# Mutating a minibinder against a Eubacteriales DUF2508 domain-containing protein

The binder covers a mostly helical surface of a DUF2508 domain-containing protein from Eubacteriales. This surface runs from a hydrophobic patch beside a loop, through a stretch rich in glutamine and tyrosine, to a cluster of arginines. The 90-residue minibinder meets it with its first two helices.

Target sequence: MMEAAAKRPPALQRVARALTEDRQERLDREACQVLPLEEQLRRCLAQMRQNQMCFDLETEPELIDALIYEYQAIQSRYRYYQRKARAQGLRAIL

Starting binder: SSISEDEAIEKLYEAGDDVVEEYVEKHGVSEVEGLRLLYKIYKAIFVVFTNSENIEDELIEALDKIMEKVGDKDIKEKLRDEAEEVLDEL

Predicted starting complex, target first:
Amino acid sequence: MMEAAAKRPPALQRVARALTEDRQERLDREACQVLPLEEQLRRCLAQMRQNQMCFDLETEPELIDALIYEYQAIQSRYRYYQRKARAQGLRAIL
Amino acid sequence: SSISEDEAIEKLYEAGDDVVEEYVEKHGVSEVEGLRLLYKIYKAIFVVFTNSENIEDELIEALDKIMEKVGDKDIKEKLRDEAEEVLDEL
């Protein structure tokens, strides 16, 4: 959660924050694009578990509908990675 | 002619959508209850297609089990029939 930078921090704090944000942005890119297929499958499974937990708690129809769209997207990514893993002789972790 | 697994899954999603919409309209259940039923159907489709070597039998069994709780034999048979039609194209 962005704490909100409602006011400009001092120059040293801006430099430290920028360095931290660069590192986090790099980690985010690595999580999405360079991770091994096995890790991508694990991430999809974790995202599906989180989606189901949110779904079980949610009561608003529009938000439930959004969770269903998200679920389909995660499933599609899982199937893509599973096909690639099977082509390389790997098995799905589950 | 033959369709891909991804095409079959899309058609099964559509069959689930149609059946749940009919269920909600026929029985006057809440939209939320309908969406919760739909989520179970989508999960079953995914699990069978990603984990099963005998997709046809396992999908029909899973969908029948979900729809037994609905208490409407016609709705259950409609989903089964549409699923079988899609699976015959696979």
């Amino acid at each position: 959660m962005m704490e909100a930078a409602a006011k400009r921090p001092p120059a040293l704090q801006r430099v430290a924050r920028a360095l931290t944000e660069d590192r986090q942005e790099r980690l985010d890119r690595e999580a999405c694009q360079v991770l091994p297929l096995e890790e991508q499958l694990r991430r999809c499974l974790a995202q599906m578990r989180q989606n189901q937990m949110c779904f079980d708690l949610e009561t608003e129809p529009e938000l439930i509908d959004a969770l269903i769209y998200e679920y389909q997207a995660i499933q599609s990514r899982y199937r893509y990675y599973q096909r690639k893993a099977r082509a390389q002789g790997l098995r799905a972790i589950l | 002619s033959s369709i891909s697994e991804d095409e079959a899954i899309e058609k099964l999603y559509e069959a689930g959508d149609d059946v749940v919409e009919e269920y909600v309209e026929k029985h006057g259940v809440s939209e939320v209850e309908g969406l919760r039923l739909l989520y179970k159907i989508y999960k079953a489709i995914f699990v069978v297609f990603t984990n099963s070597e005998n997709i046809e039998d396992e999908l029909i069994e899973a969908l029948d089990k979900i729809m037994e709780k609905v208490g409407d034999k016609d709705i259950k048979e409609k989903l089964r029939d549409e699923a079988e039609e899609v699976l015959d194209e696979l």

All structures and binding changes described here come from computation, not laboratory measurement. Each round mutates the incumbent, the best design so far, and mutations carry forward only if they improve on it.

## Round 1: Y39H

Binder Y39, on helix 2, hydrogen-bonds to target N51 and the Q52 backbone and rests against Q52, F55 and Y71. The Y39H complex is predicted to hold together far less tightly than the starting one. No reliable pose emerges; histidine may be too short to reach the same partners.

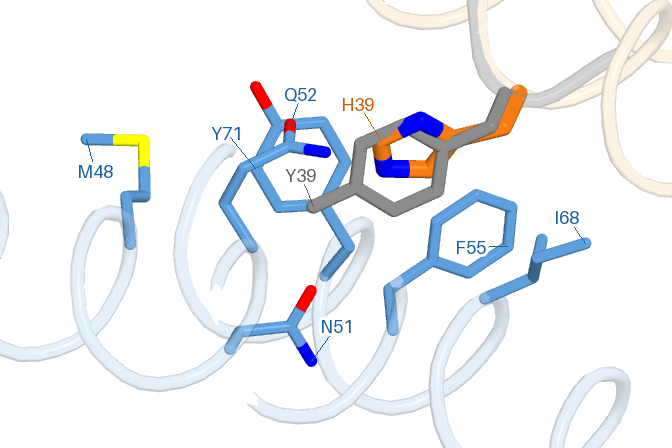
Y39H, with the old side chain gray, the new one orange, and target residues including N51, Q52 and F55 blue. Dashes in these pictures mark polar contacts in a single prediction; some don't hold up in repeat predictions, and the text doesn't count them.

## Round 2: F46L and T50L

On helix 2, binder F46 touches target M48, Q75 and Y78, while T50 touches Y78 and R79 and hydrogen-bonds through its backbone to Q82 and R86. The computed outcome for target engagement is a large loss. The binder's placement becomes uncertain, and neither mutation can be blamed alone.

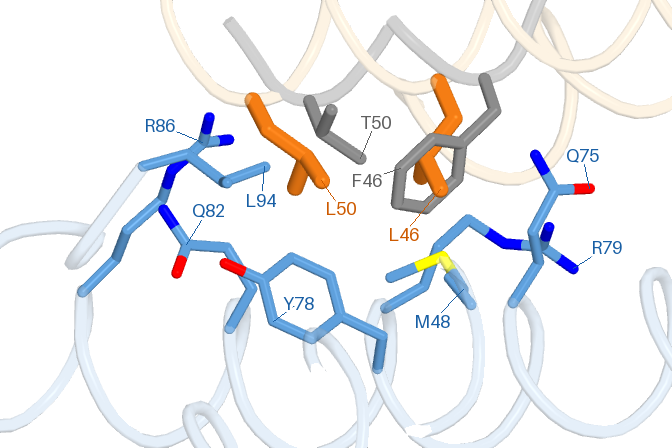
F46L and T50L near target M48, Q75, Y78 and R79.

## Round 3: Y39V

Valine replaces the binder tyrosine that spans target N51, Q52, F55 and Y71. Set against the incumbent, Y39V is predicted to be a much weaker binder. It has no dependable pose, plausibly because valine offers neither reach nor a polar tip.

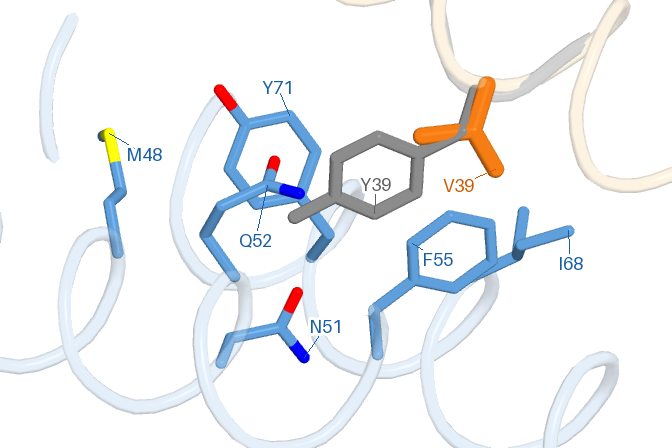
Y39V beside target N51, Q52, F55 and Y71.

## Round 4: Y39R

The same tyrosine, bonded to target N51 and Q52, becomes arginine. Compared with the incumbent, the variant's modelled binding proves superior, and Y39R is kept. R39 hydrogen-bonds to N51 and Q52 and lies against F55, I68 and Y71, suggesting that a long, flexible stem with a polar end suits this mixed site. Elsewhere, target R79 gains contacts with binder E5, F46 and F49.

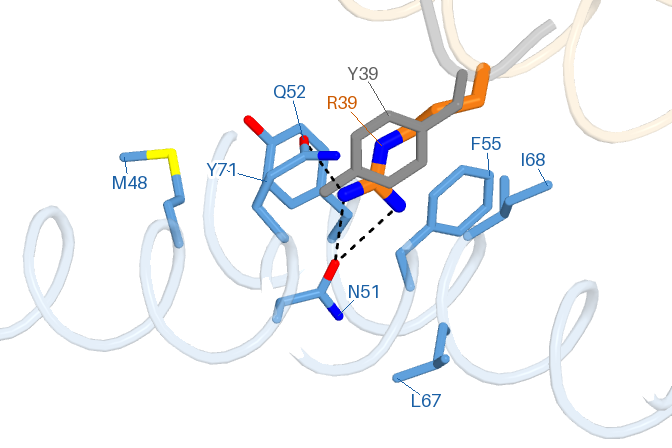
Y39R among target N51, Q52, F55, I68 and Y71.

## Round 5: K43S and T50V

Binder K43, on helix 2, hydrogen-bonds to target Q52, and T50 now touches only Y78. In the double mutant, predicted recognition of the target is improved, and both mutations carry forward. S43 touches and hydrogen-bonds to Y71. V50 meets Y78, R79 and Q82, its backbone bonding to Q82 and R86, while binder E5 and F49 release R79. A closer fit at either position could explain the gain.

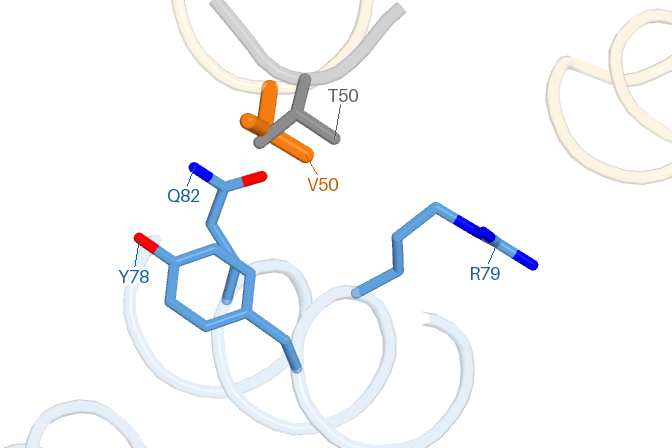
T50V beside target Y78, R79 and Q82.

## Round 6: Y13F and F46E

Binder Y13, on helix 1, touches target Q72 and hydrogen-bonds to Q75; F46 contacts M48, Q75, Y78 and R79. The mutant complex is modelled as far less tight than the incumbent's. F13 keeps only Q72. E46 forms a salt bridge with R79 but leaves M48 and Y78, and binder S43 loses Y71. Lost hydrophobic packing may outweigh the new charge pair, though neither mutation is tested alone.

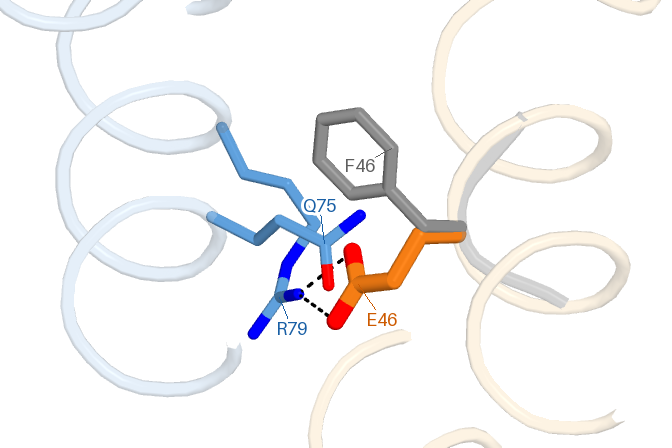
F46E near target Q75 and R79, with the old binder laid onto the new pose.

## Round 7: L35G

Binder L35, on helix 2, covers target P61, I64 and I68. The predicted result of L35G for engagement is a large loss. Glycine only grazes F55, I64 and I68, and binder V32 loses P61. Removing the side chain probably uncovers the hydrophobic patch and may loosen the helix.

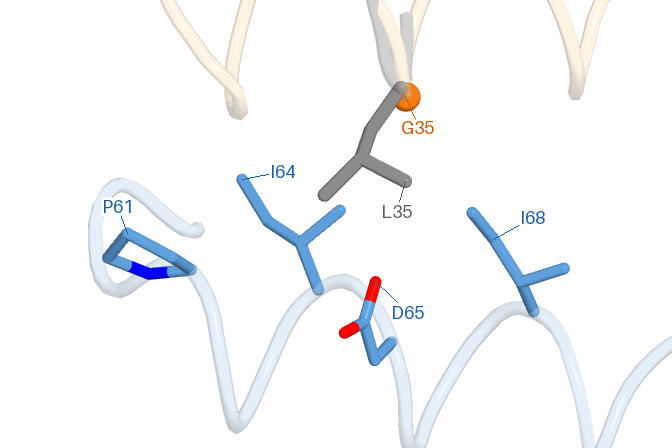
L35G facing target P61, I64, D65 and I68.

## Round 8: R36K

Binder R36, on helix 2, leans on target F55 and hydrogen-bonds to the backbone of F55 and E58. R36K is computed to be a roughly equivalent binder, so the incumbent stays. Lysine retains the F55 packing without the hydrogen bonds, which suggests that they add little.

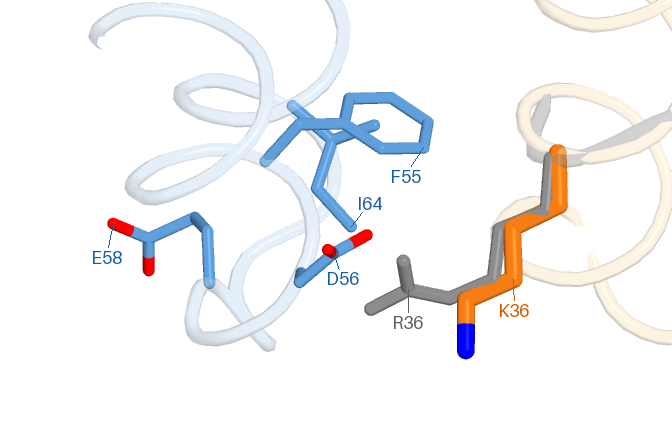
R36K near target F55, D56, E58 and I64.

## Round 9: Y13F and F46L

Binder Y13 contacts target Q72 and Q75, while F46 sits among M48, Q75, Y78 and R79. Against the incumbent, this variant's predicted binding is far inferior. No trustworthy pose is available to explain why. Both variants containing F46L fare badly, hinting that the ring matters, but each carries a second mutation.

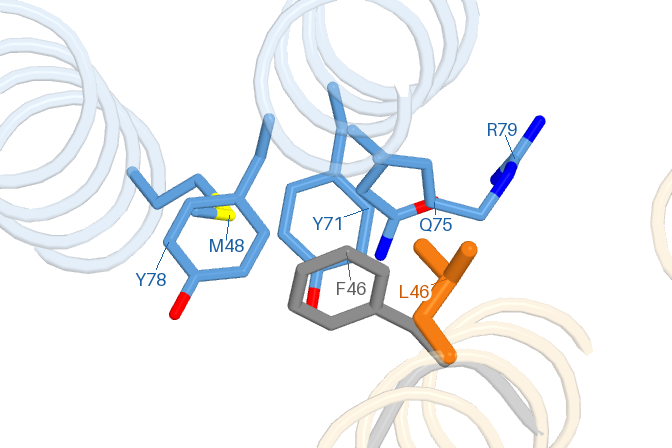
F46L near target M48, Q75 and Y78, with the variant laid onto the earlier design's pose.

## Round 10: L35M and R39T

Binder L35 covers the target's hydrophobic patch, and R39 bonds to N51 and Q52 while touching F55 and Y71. With both mutated, modelled recognition is much poorer than in the incumbent. The pose is unresolved. Threonine's short reach would fit the earlier losses at position 39, although L35M may contribute.

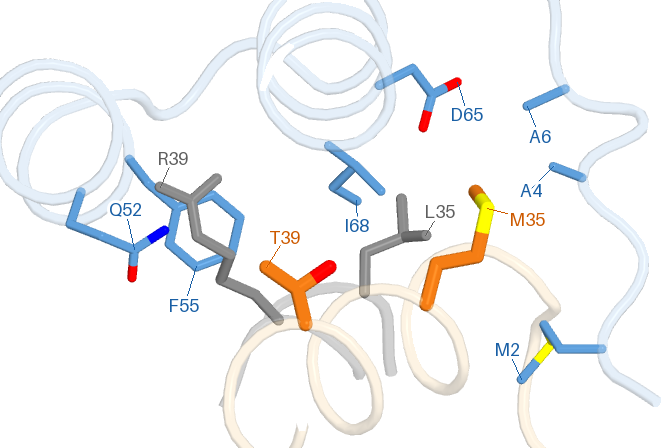
L35M and R39T with target residues including Q52, F55, D65 and I68.

## Round 11: D6M

Binder D6, on helix 1, forms salt bridges with target R79 and R83. The D6M complex is expected to be far less tight than the incumbent's. Methionine finds no lasting contact, so the loss likely reflects the missing negative charge opposite these arginines.

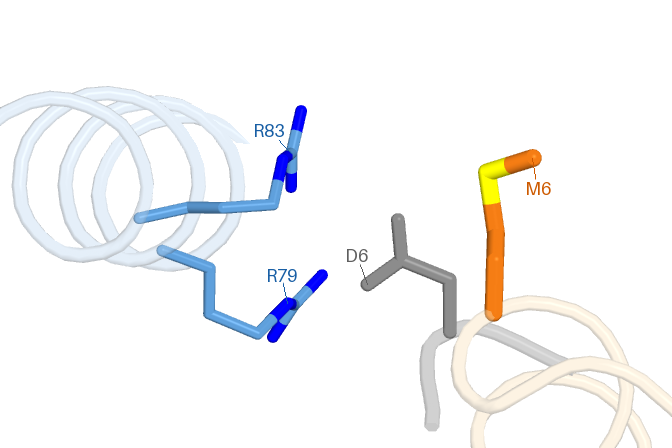
D6M opposite target R79 and R83.

## Round 12: I9M and F46M

Binder I9, on helix 1, touches target R79, and F46 touches M48, Q75, Y78 and R79. The computed effect on engagement is a large loss. M9 keeps R79 and M46 keeps all but R79, while binder S43 stops packing against Y71 and V50 loses its backbone bond to Q82. These modest changes do not readily explain so large a drop.

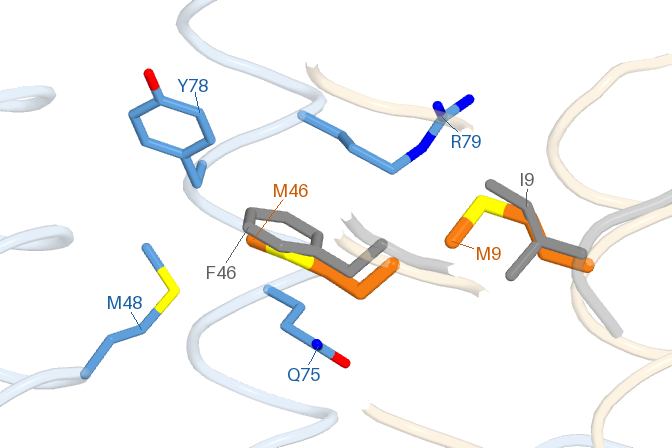
I9M and F46M near target M48, Q75, Y78 and R79.

## Round 13: Y13Q

Binder Y13 rests against target Q72 and hydrogen-bonds to Q75. Set against the incumbent, Y13Q is predicted to be a stronger binder, and it is kept. Q13 hydrogen-bonds to Q72 instead. A smaller amide may suit this polar surface better than a ring, and the Q75 bond appears dispensable.

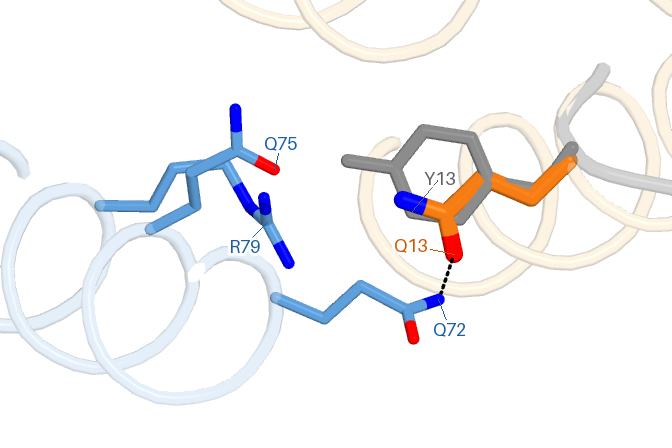
Y13Q beside target Q72, Q75 and R79.

## Round 14: Q13M and V50A

Binder Q13 bonds to target Q72, and V50 touches Y78 and Q82, with backbone bonds to Q82 and R86. The variant's computed binding is inferior to the incumbent's. M13 merely brushes Q72 and Q75, and A50 keeps only the backbone bonds. The lost hydrogen bond, the lost packing or both could be responsible.

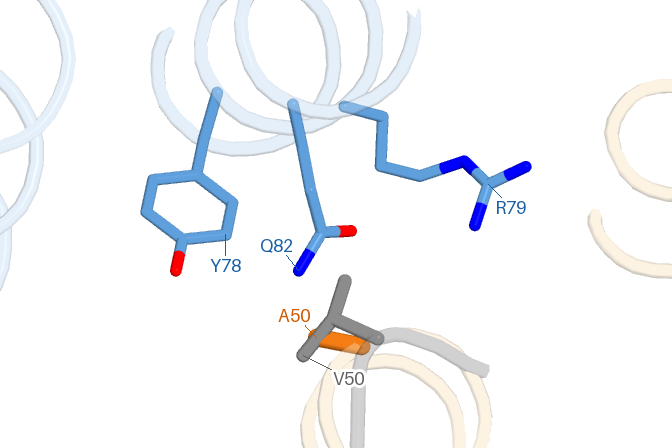
V50A beside target Y78, R79 and Q82.

## Round 15: R39L

Binder R39 hydrogen-bonds to target N51 and Q52 and lies along F55 and Y71. In R39L, predicted recognition is far poorer than in the incumbent. The binder cannot be placed reliably. Leucine's side chain cannot hydrogen-bond, so hydrophobic bulk alone seems insufficient here.

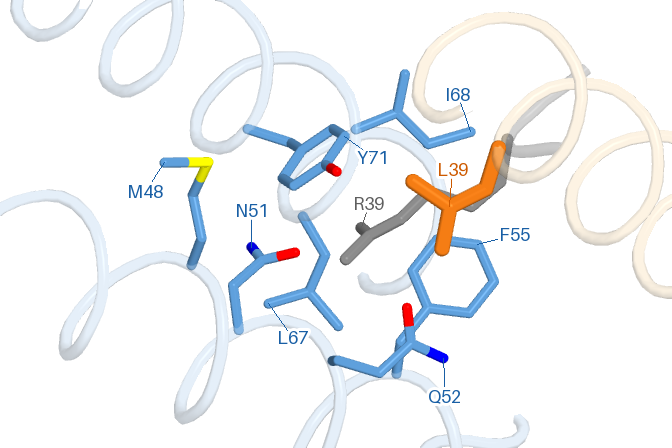
R39L among target N51, Q52, F55 and Y71.

## Round 16: L35F and Y42F

On helix 2, binder L35 touches target P61, I64 and I68, and Y42 touches I68 and Q72. The mutant complex is predicted to be less tight than the incumbent's. Both phenylalanines keep those contacts, F35 also meets D65, and binder S43 stops packing against Y71. A bulky ring beside an aspartate may fit poorly, but the missing hydroxyl at position 42 could also matter.

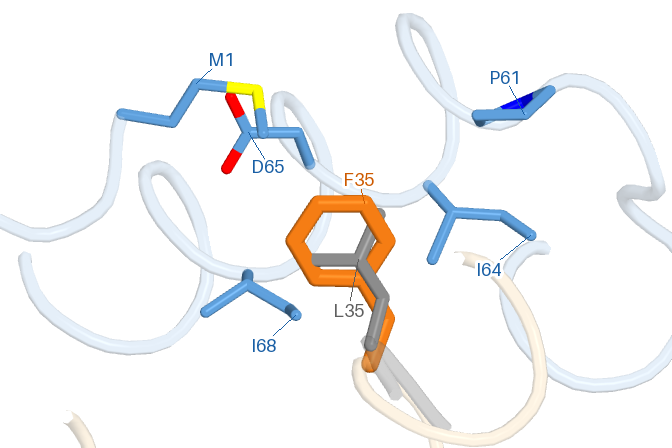
L35F facing target P61, I64, D65 and I68.

## The final design: Y13Q, Y39R, K43S and T50V

The best design is the one from round 13. It has a confidently modelled interface and is predicted to bind far better than the starting binder.

Final binder: SSISEDEAIEKLQEAGDDVVEEYVEKHGVSEVEGLRLLRKIYSAIFVVFVNSENIEDELIEALDKIMEKVGDKDIKEKLRDEAEEVLDEL

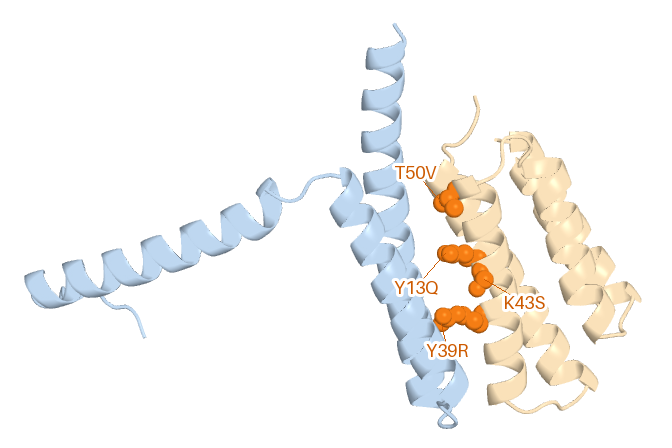
The final complex, with the target pale blue, the binder pale orange and the mutated side chains as orange spheres.

## What this target wants from a binder

The predictions favor a long side chain with a hydrogen-bonding tip at binder position 39, reaching target N51 and Q52 across F55 and Y71. Arginine does best of those tried, followed by tyrosine. They also favor leucine at 35 over the hydrophobic patch, aspartate at 6 opposite target R79 and R83, and glutamine at 13 beside Q72. Position 36 accepts arginine or lysine.

Evidence from paired mutations is less direct, but supports phenylalanine at 46 against target M48, Q75 and Y78, and serine at 43 together with valine at 50.

The predictions disfavor histidine, valine or leucine at 39, glycine at 35 and loss of the charge at 6. Replacing binder F46 also looks risky, since every pair of mutations that does so is predicted to weaken binding sharply.